# Fitting a helical minibinder to a DUF4351 protein

A site that mixes leucines with arginines and glutamines poses a chemical problem: a binder must cover the hydrocarbon without stranding the polar groups beside it. Such a site lies on the helices of a DUF4351 domain-containing protein from *Sphaerospermopsis reniformis*, of which the sequence here may be a single domain. Every complex described is a computed model, and every outcome is a prediction drawn from it rather than a measurement.

Target sequence: MNLSPAYLQQREEWRQEAKQEGRQEGRQEGRQEGQLLLITSLLEGRFGSLDAELSGAVKKIAKFPIAERTQLLLSLGSLSREELLERLRNREE

Starting minibinder, 93 residues: MKEELIKLVEDSIEILDEFGDEEVKEIYEEFVSFNKNLKEDKTLSEDSKFFYIVLMGVILLDFLEEIEKSDKEEVVKETSKLLDELIELVKNN

The two are predicted to dock like this:
Amino acid sequence: MNLSPAYLQQREEWRQEAKQEGRQEGRQEGRQEGQLLLITSLLEGRFGSLDAELSGAVKKIAKFPIAERTQLLLSLGSLSREELLERLRNREE
Amino acid sequence: MKEELIKLVEDSIEILDEFGDEEVKEIYEEFVSFNKNLKEDKTLSEDSKFFYIVLMGVILLDFLEEIEKSDKEEVVKETSKLLDELIELVKNN
Repeated sequence: MNLSPAYLQQREEWRQEAKQEGRQEGRQEGRQEGQLLLITSLLEGRFGSLDAELSGAVKKIAKFPIAERTQLLLSLGSLSREELLERLRNREE
Repeated sequence: MKEELIKLVEDSIEILDEFGDEEVKEIYEEFVSFNKNLKEDKTLSEDSKFFYIVLMGVILLDFLEEIEKSDKEEVVKETSKLLDELIELVKNN
């Protein structure tokens, strides 16, 4: 059974399109995991093992605009656990 | 590998400078200063190096989400590659 050169080229184009779509979805999921991993690493460096409240703070911080998140994280060494959590509660309002 | 780290930081700064918004550019000077200290082999603690690398990863993740809305596929690929390297560095520490 003969496959024409045009058909083979079209099949390769479809394969490349599907491969690229899969890469975009994987990158988006990996970015979300990466962001949570990195913020968790910063909080663990400051406070040690994270309890439920601090683990929840990771997700809240991940939703901040980039400039606000960066300023919070840069000041992390001067914040107590309670000051951090209070800042997050005030931010939600 | 000091030189590999320096190149990674320089590539990240270049992407942020060229394609970042106004909020990202406010943070730009701190990363330029960090890179200068890294190149001059000043007395940077390992905790400080780790902190700034992780923070840069958080910023690149936000930036990548923003540029995916644009027509800059090559920049997305370069930023994703830098992010993969940063995340792997964090996981290995």

The starting design binds mainly through helix 3 in the model. Binder F51, V54, L55 and V58 cover target L38, L42, L73 and L74, while binder D62 and E68 form salt bridges with target R69 and R31, respectively. Each trial makes one replacement in the working design, the best so far, and is compared with it.

## Around target R31

Trial 1 makes the replacement I15E in binder helix 1, where the isoleucine has no steady target contact. The variant is far superior by the score and becomes the working design. E15 forms a salt bridge with target R31, and the pose shifts: binder L61, E66 and L82 gain packing on target L38, I66 and T70, respectively, while binder V90 and K91 leave target L38 and L37. The gain may come from the charge pair, the new seating or both.

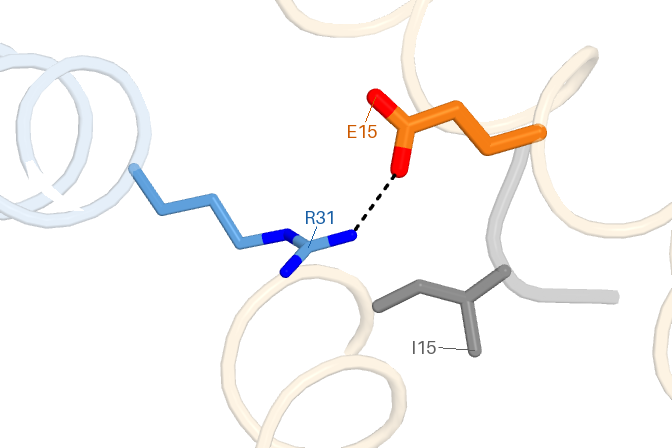
I15E near target R31, with the old binder laid onto the new pose, the old side chain gray, the new one orange and target residues blue. Here and below, any dashes link polar atoms that lie close in one sampled model; the text counts only contacts that most of the models share.

Trial 2 tests S12N on the same helix, at a serine that also lacks a steady contact. The score is essentially unchanged, and S12 stays. The asparagine only grazes target R31, probably too lightly to matter.

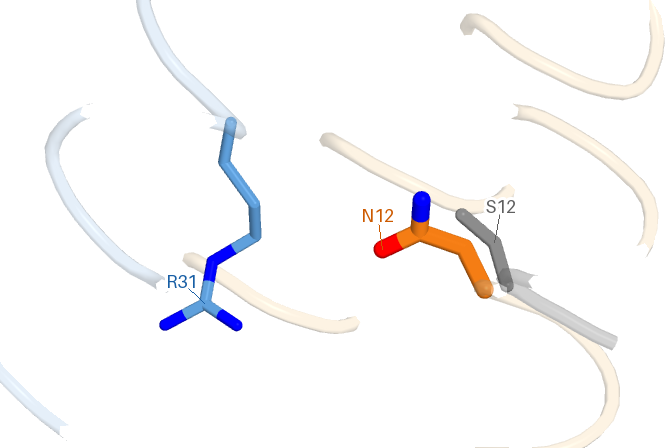
S12N beside target R31.

In trial 3, E65D shortens a helix 3 glutamate that packs on target I66. This design is superior by the score and is carried forward. D65 packs against target R31 and forms a salt bridge with it, although binder D62 loses a hydrogen bond to target T70. The shorter side chain seems to place the same charge where the arginine can use it.

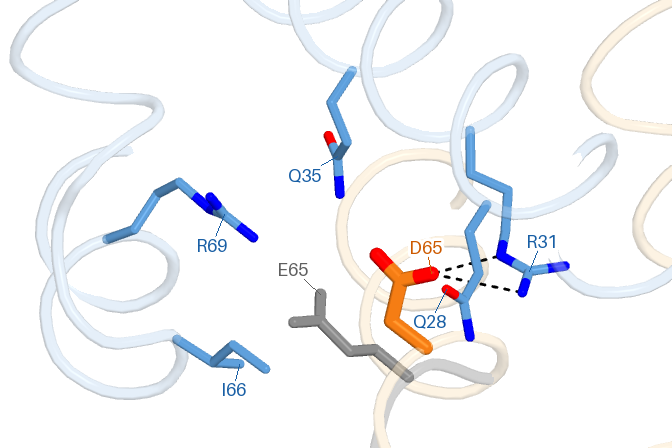
E65D with target Q28, R31, Q35, I66 and R69.

Trial 4, L64S, replaces a helix 3 leucine that rests on target R31. The two designs are comparable by the score, so L64 remains. Serine still packs on the arginine, suggesting that this contact does not need the leucine's bulk.

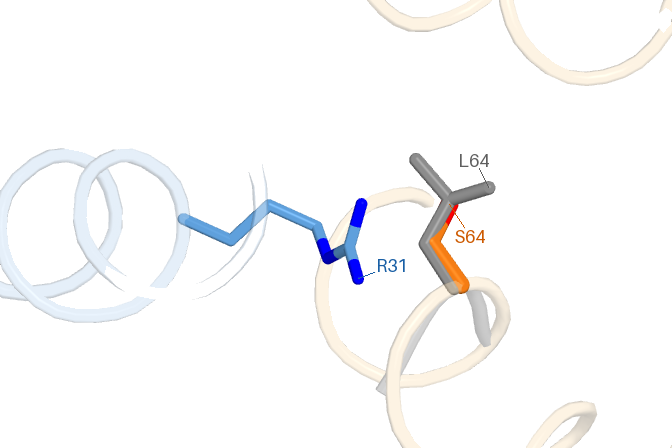
L64S against target R31.

## Polar contacts along helix 3

Trial 5 adds a hydroxyl through F50Y, at a ring that packs on target S41. By the score it is a tie, and F50 is kept. The tyrosine hydrogen-bonds to S41, but such a bond may do little more than replace one with water.

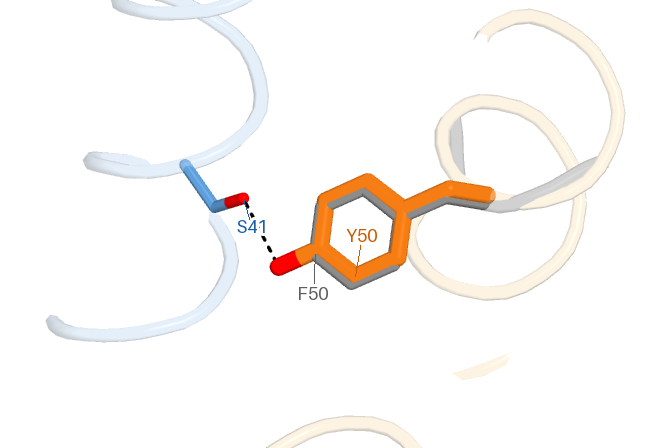
F50Y next to target S41.

In trial 6, E68L removes a glutamate that hydrogen-bonds to target Q24 and forms a salt bridge with target R31. The variant is level with the working design by the score and is not adopted. Leucine makes only a faint contact with Q24. Binder E15 and D65 also pair with R31 in the working design, which may make this partner dispensable.

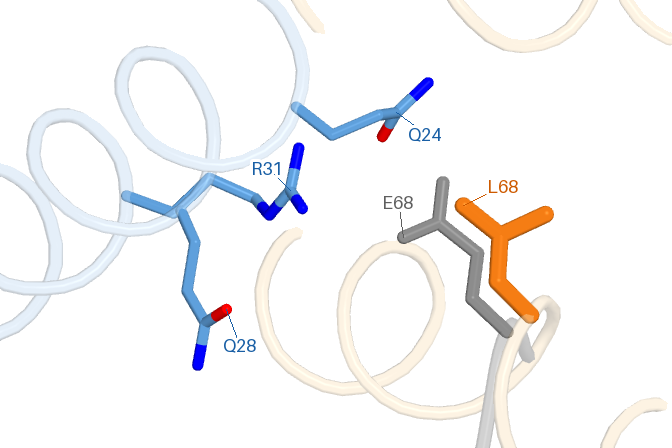
E68L with target Q24, Q28 and R31.

## Helix 3 across target Q35 and L38

Trial 7 introduces L61Q, where the leucine packs on target R31, G34, Q35 and L38. The result is inferior by the score, and L61 is retained. Glutamine only brushes R31, Q35 and L38. Binder V58 loses its backbone hydrogen bond to Q35 and E68 its salt bridge, while binder L5 reaches target L38 and D62 bonds to target T70. A polar amide is probably a poor cover for the surface beside G34, which has no side chain and invites close nonpolar packing.

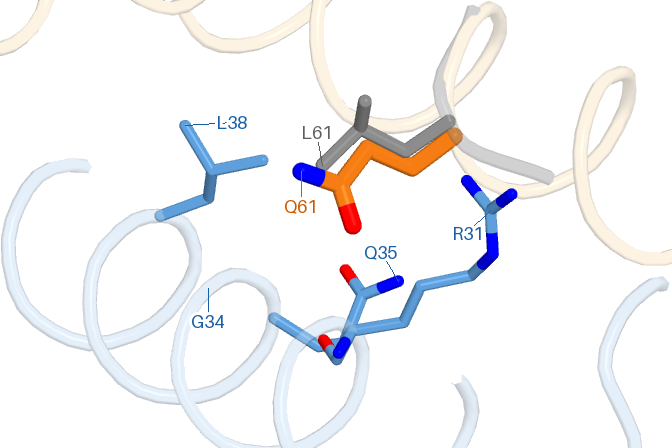
L61Q with target R31, G34, Q35 and L38, the old binder laid onto the new pose.

One helical turn away, trial 8 makes V58Y. The valine packs on target L38 and L73, and its backbone hydrogen-bonds to target Q35. By the score the tyrosine variant is inferior, so V58 stays. The ring touches target Q35, L38, I39, R69 and L73 and hydrogen-bonds to R69, and binder D62 gains a bond to target T70. However, the backbone bond and the E68 salt bridge disappear. Despite its wider contacts, the ring may be too large to let the helix settle.

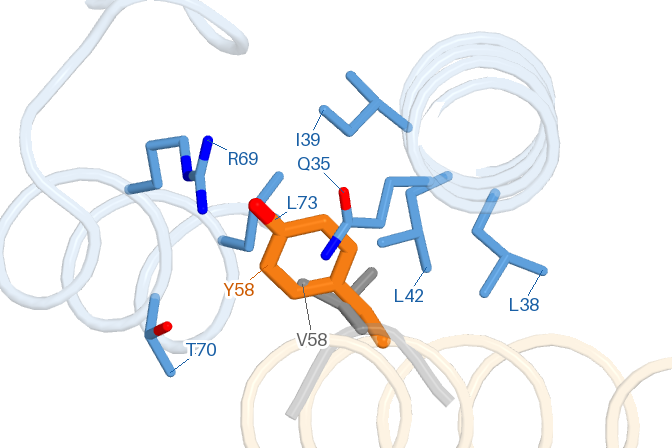
V58Y among target Q35, L38, I39, L42, R69, T70 and L73.

## The flanks and center of the binding face

Trial 9 tests K69L at a binder helix 3 lysine that just reaches target Q28. The score registers no real difference, and the lysine is kept. Leucine has no steady target contact, so the position appears peripheral. Binder D62 again bonds to target T70, without evident benefit.

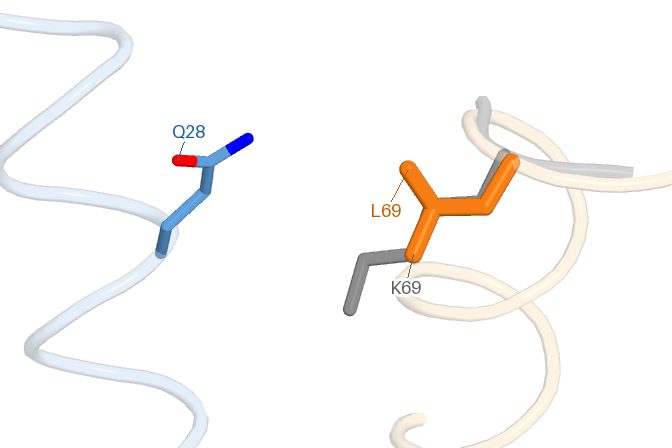
K69L near target Q28.

In trial 10, L8M changes a helix 1 leucine that lightly touches target G34 and L38. The variant is equivalent by the score and is set aside. The flexible methionine packs on both residues, but binder L61 already covers them, perhaps leaving little to gain.

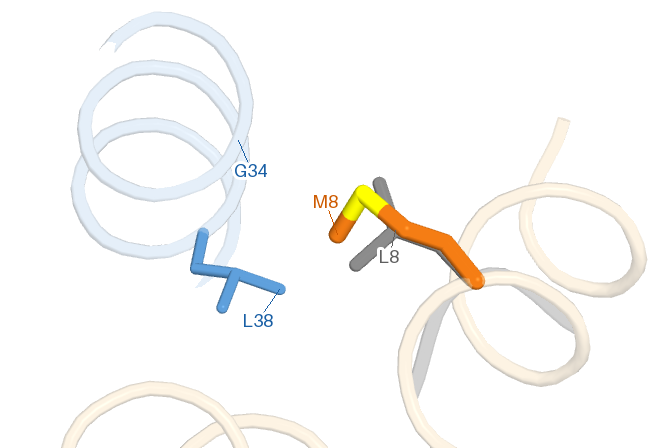
L8M with target G34 and L38.

Trial 11, L64F, puts an aromatic ring in place of the leucine on target R31. It proves inferior by the score, and the working design stands. Phenylalanine still packs on R31, but binder D65 loses its salt bridge there, V58 its backbone bond to target Q35, and I59 its packing on target T70. Since serine is tolerated, the likely trouble is bulk that disturbs neighboring contacts.

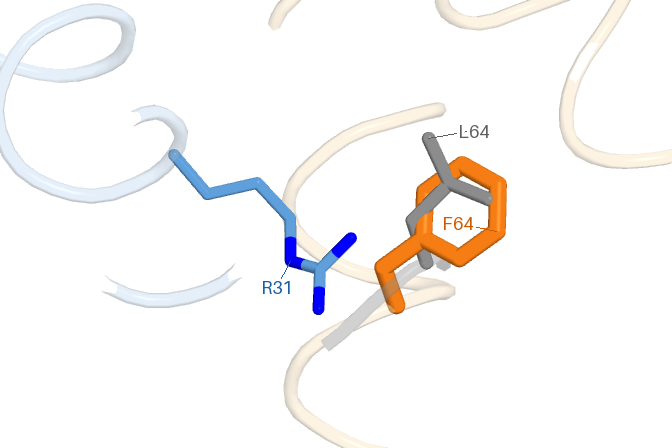
L64F against target R31.

Trial 12 makes V58N, exchanging the valine on target Q35, L38 and L73 for a small polar residue. The score is about the same, and V58 is retained. Asparagine gives up the valine's contacts and hydrogen-bonds to target R69. Binder F51 gains target L74, and binder E78 and R82's predecessor position, L82, gain target I66; the I59 packing, the D62 bond to target Q35 and the D65 salt bridge are lost. These changes may offset one another. Taken with V58Y, the result suggests that size matters more here than polarity.

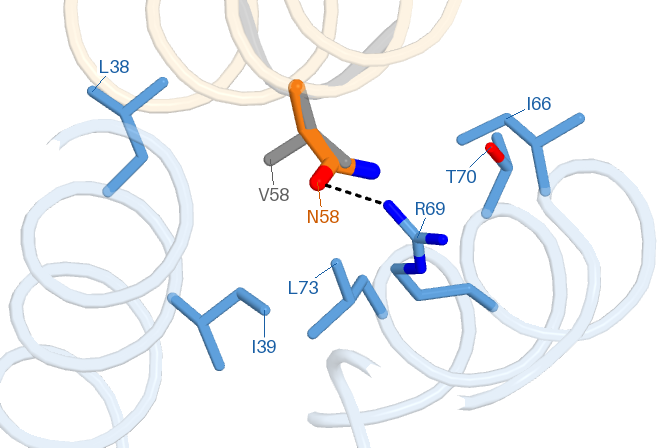
V58N with target L38, I39, I66, R69, T70 and L73, the old binder laid onto the new pose.

Trial 13 applies K69R to the binder lysine at the fringe of target Q28. Neither design is ahead by the score, and K69 remains. Arginine touches Q28 just as lightly, consistent with a peripheral position, and a new contact between binder F51 and target G45 brings no evident advantage.

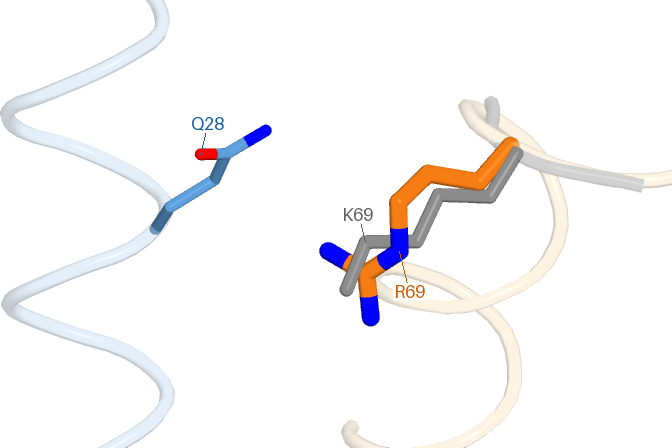
K69R near target Q28.

In trial 14, L64W replaces the leucine on target R31 with tryptophan. The variant is far inferior by the score and is discarded. Its pose is too uncertain for contacts to be assigned. Still, the progression from serine and leucine through phenylalanine to tryptophan suggests limited room beside R31.

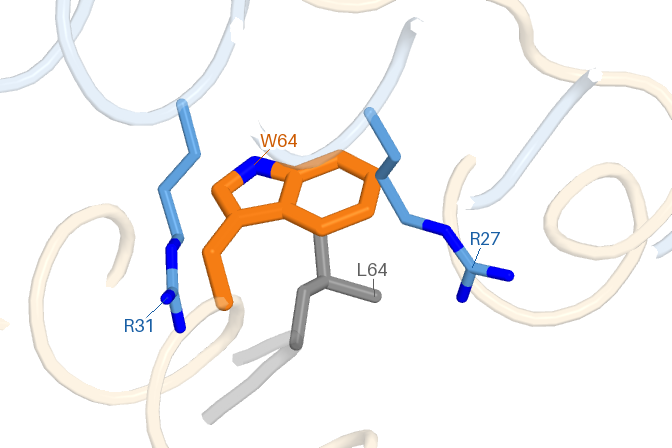
L64W with target R27 and R31.

## Near target T70 and S41

Trial 15 makes L82R in binder helix 4, where the leucine packs on target T70. This variant is superior by the score and becomes the working design. Arginine keeps the T70 contact, presumably through its hydrocarbon stem, and binder L89 gains packing on target L74. Meanwhile, binder E15 loses its salt bridge to target R31, I59 its contact with T70, and E85 its hydrogen bond to target Q71. The contacts do not clearly explain the improvement.

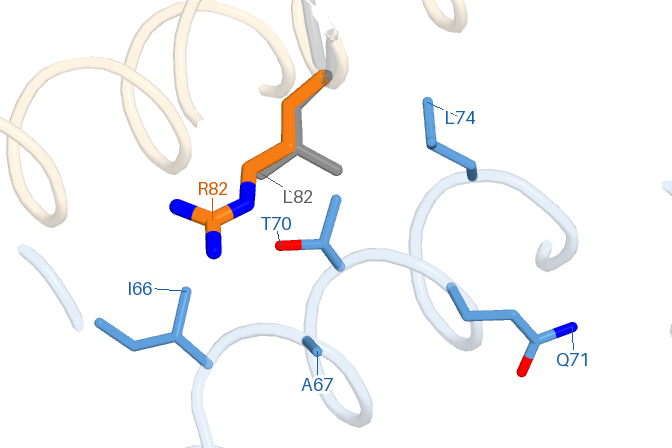
L82R with target I66, A67, T70, Q71 and L74.

Trial 16 tests F50Y in this new background, where the phenylalanine only skims target S41. Once more the score is effectively unchanged, and F50 stays. The hydrogen bond to S41 forms again, and again seems to add little.

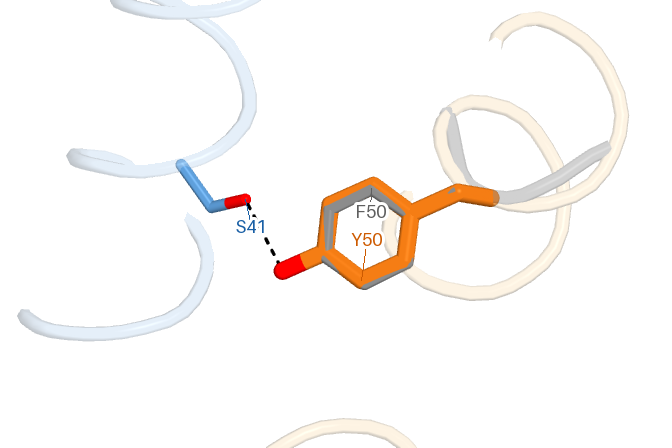
F50Y beside target S41.

Trial 17, D62N, neutralizes a helix 3 aspartate that hydrogen-bonds to target Q35, packs on target I66 and forms a salt bridge with target R69. The variant is on a par by the score, so D62 is kept. Asparagine still packs on I66 and hydrogen-bonds to Q35, R69 and T70. Binder L5 gains target L38, R82 bonds to the backbone of target A67, and E68 loses its salt bridge. Neutral hydrogen bonds can apparently stand in for the charge here.

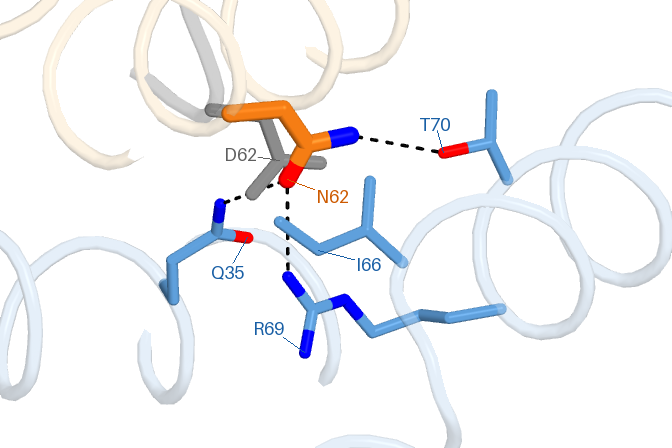
D62N with target Q35, I66, R69 and T70.

## What the target asks of a binder

The best design overall carries I15E, E65D and L82R. It is far superior to the start by the score, and its interface is predicted with confidence.

Final sequence: MKEELIKLVEDSIEELDEFGDEEVKEIYEEFVSFNKNLKEDKTLSEDSKFFYIVLMGVILLDFLDEIEKSDKEEVVKETSKRLDELIELVKNN

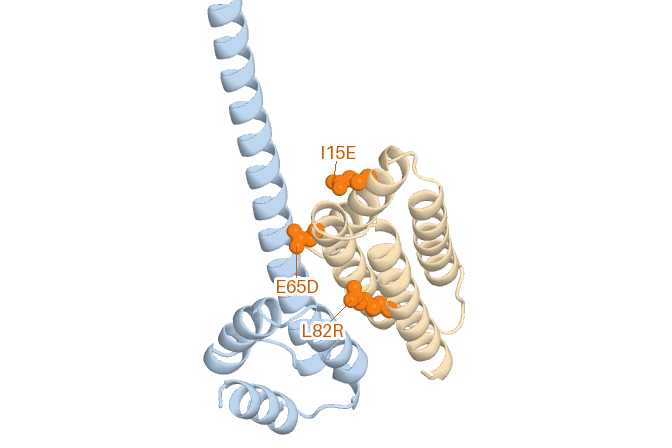
The whole final complex, with the target pale blue, the binder pale orange and side chains that differ from the start as orange spheres.

The predictions favor a nonpolar face on helix 3, with binder F51, V54, L55, V58 and L61 covering target L38, L42, L73, L74 and L76. Helix 4 extends it, with binder E85, L86 and L89 on target L74 and R82 on target T70. Of these positions, only 58, 61 and 82 are tested directly: they favor a compact residue, leucine over glutamine, and arginine over leucine, respectively.

Acidic residues near target R31 are also favored, although no single pairing appears essential. E15 and D65 each improve the design on arrival, yet binder E68 holds the steady salt bridge in the final model. At binder position 62, either aspartate or asparagine suits target Q35 and R69.

The predictions argue against aromatic bulk at binder positions 58 and 64 and against a polar amide at 61. Extra contacts from positions 8, 12 and 50, like changes at 69, bring no expected gain.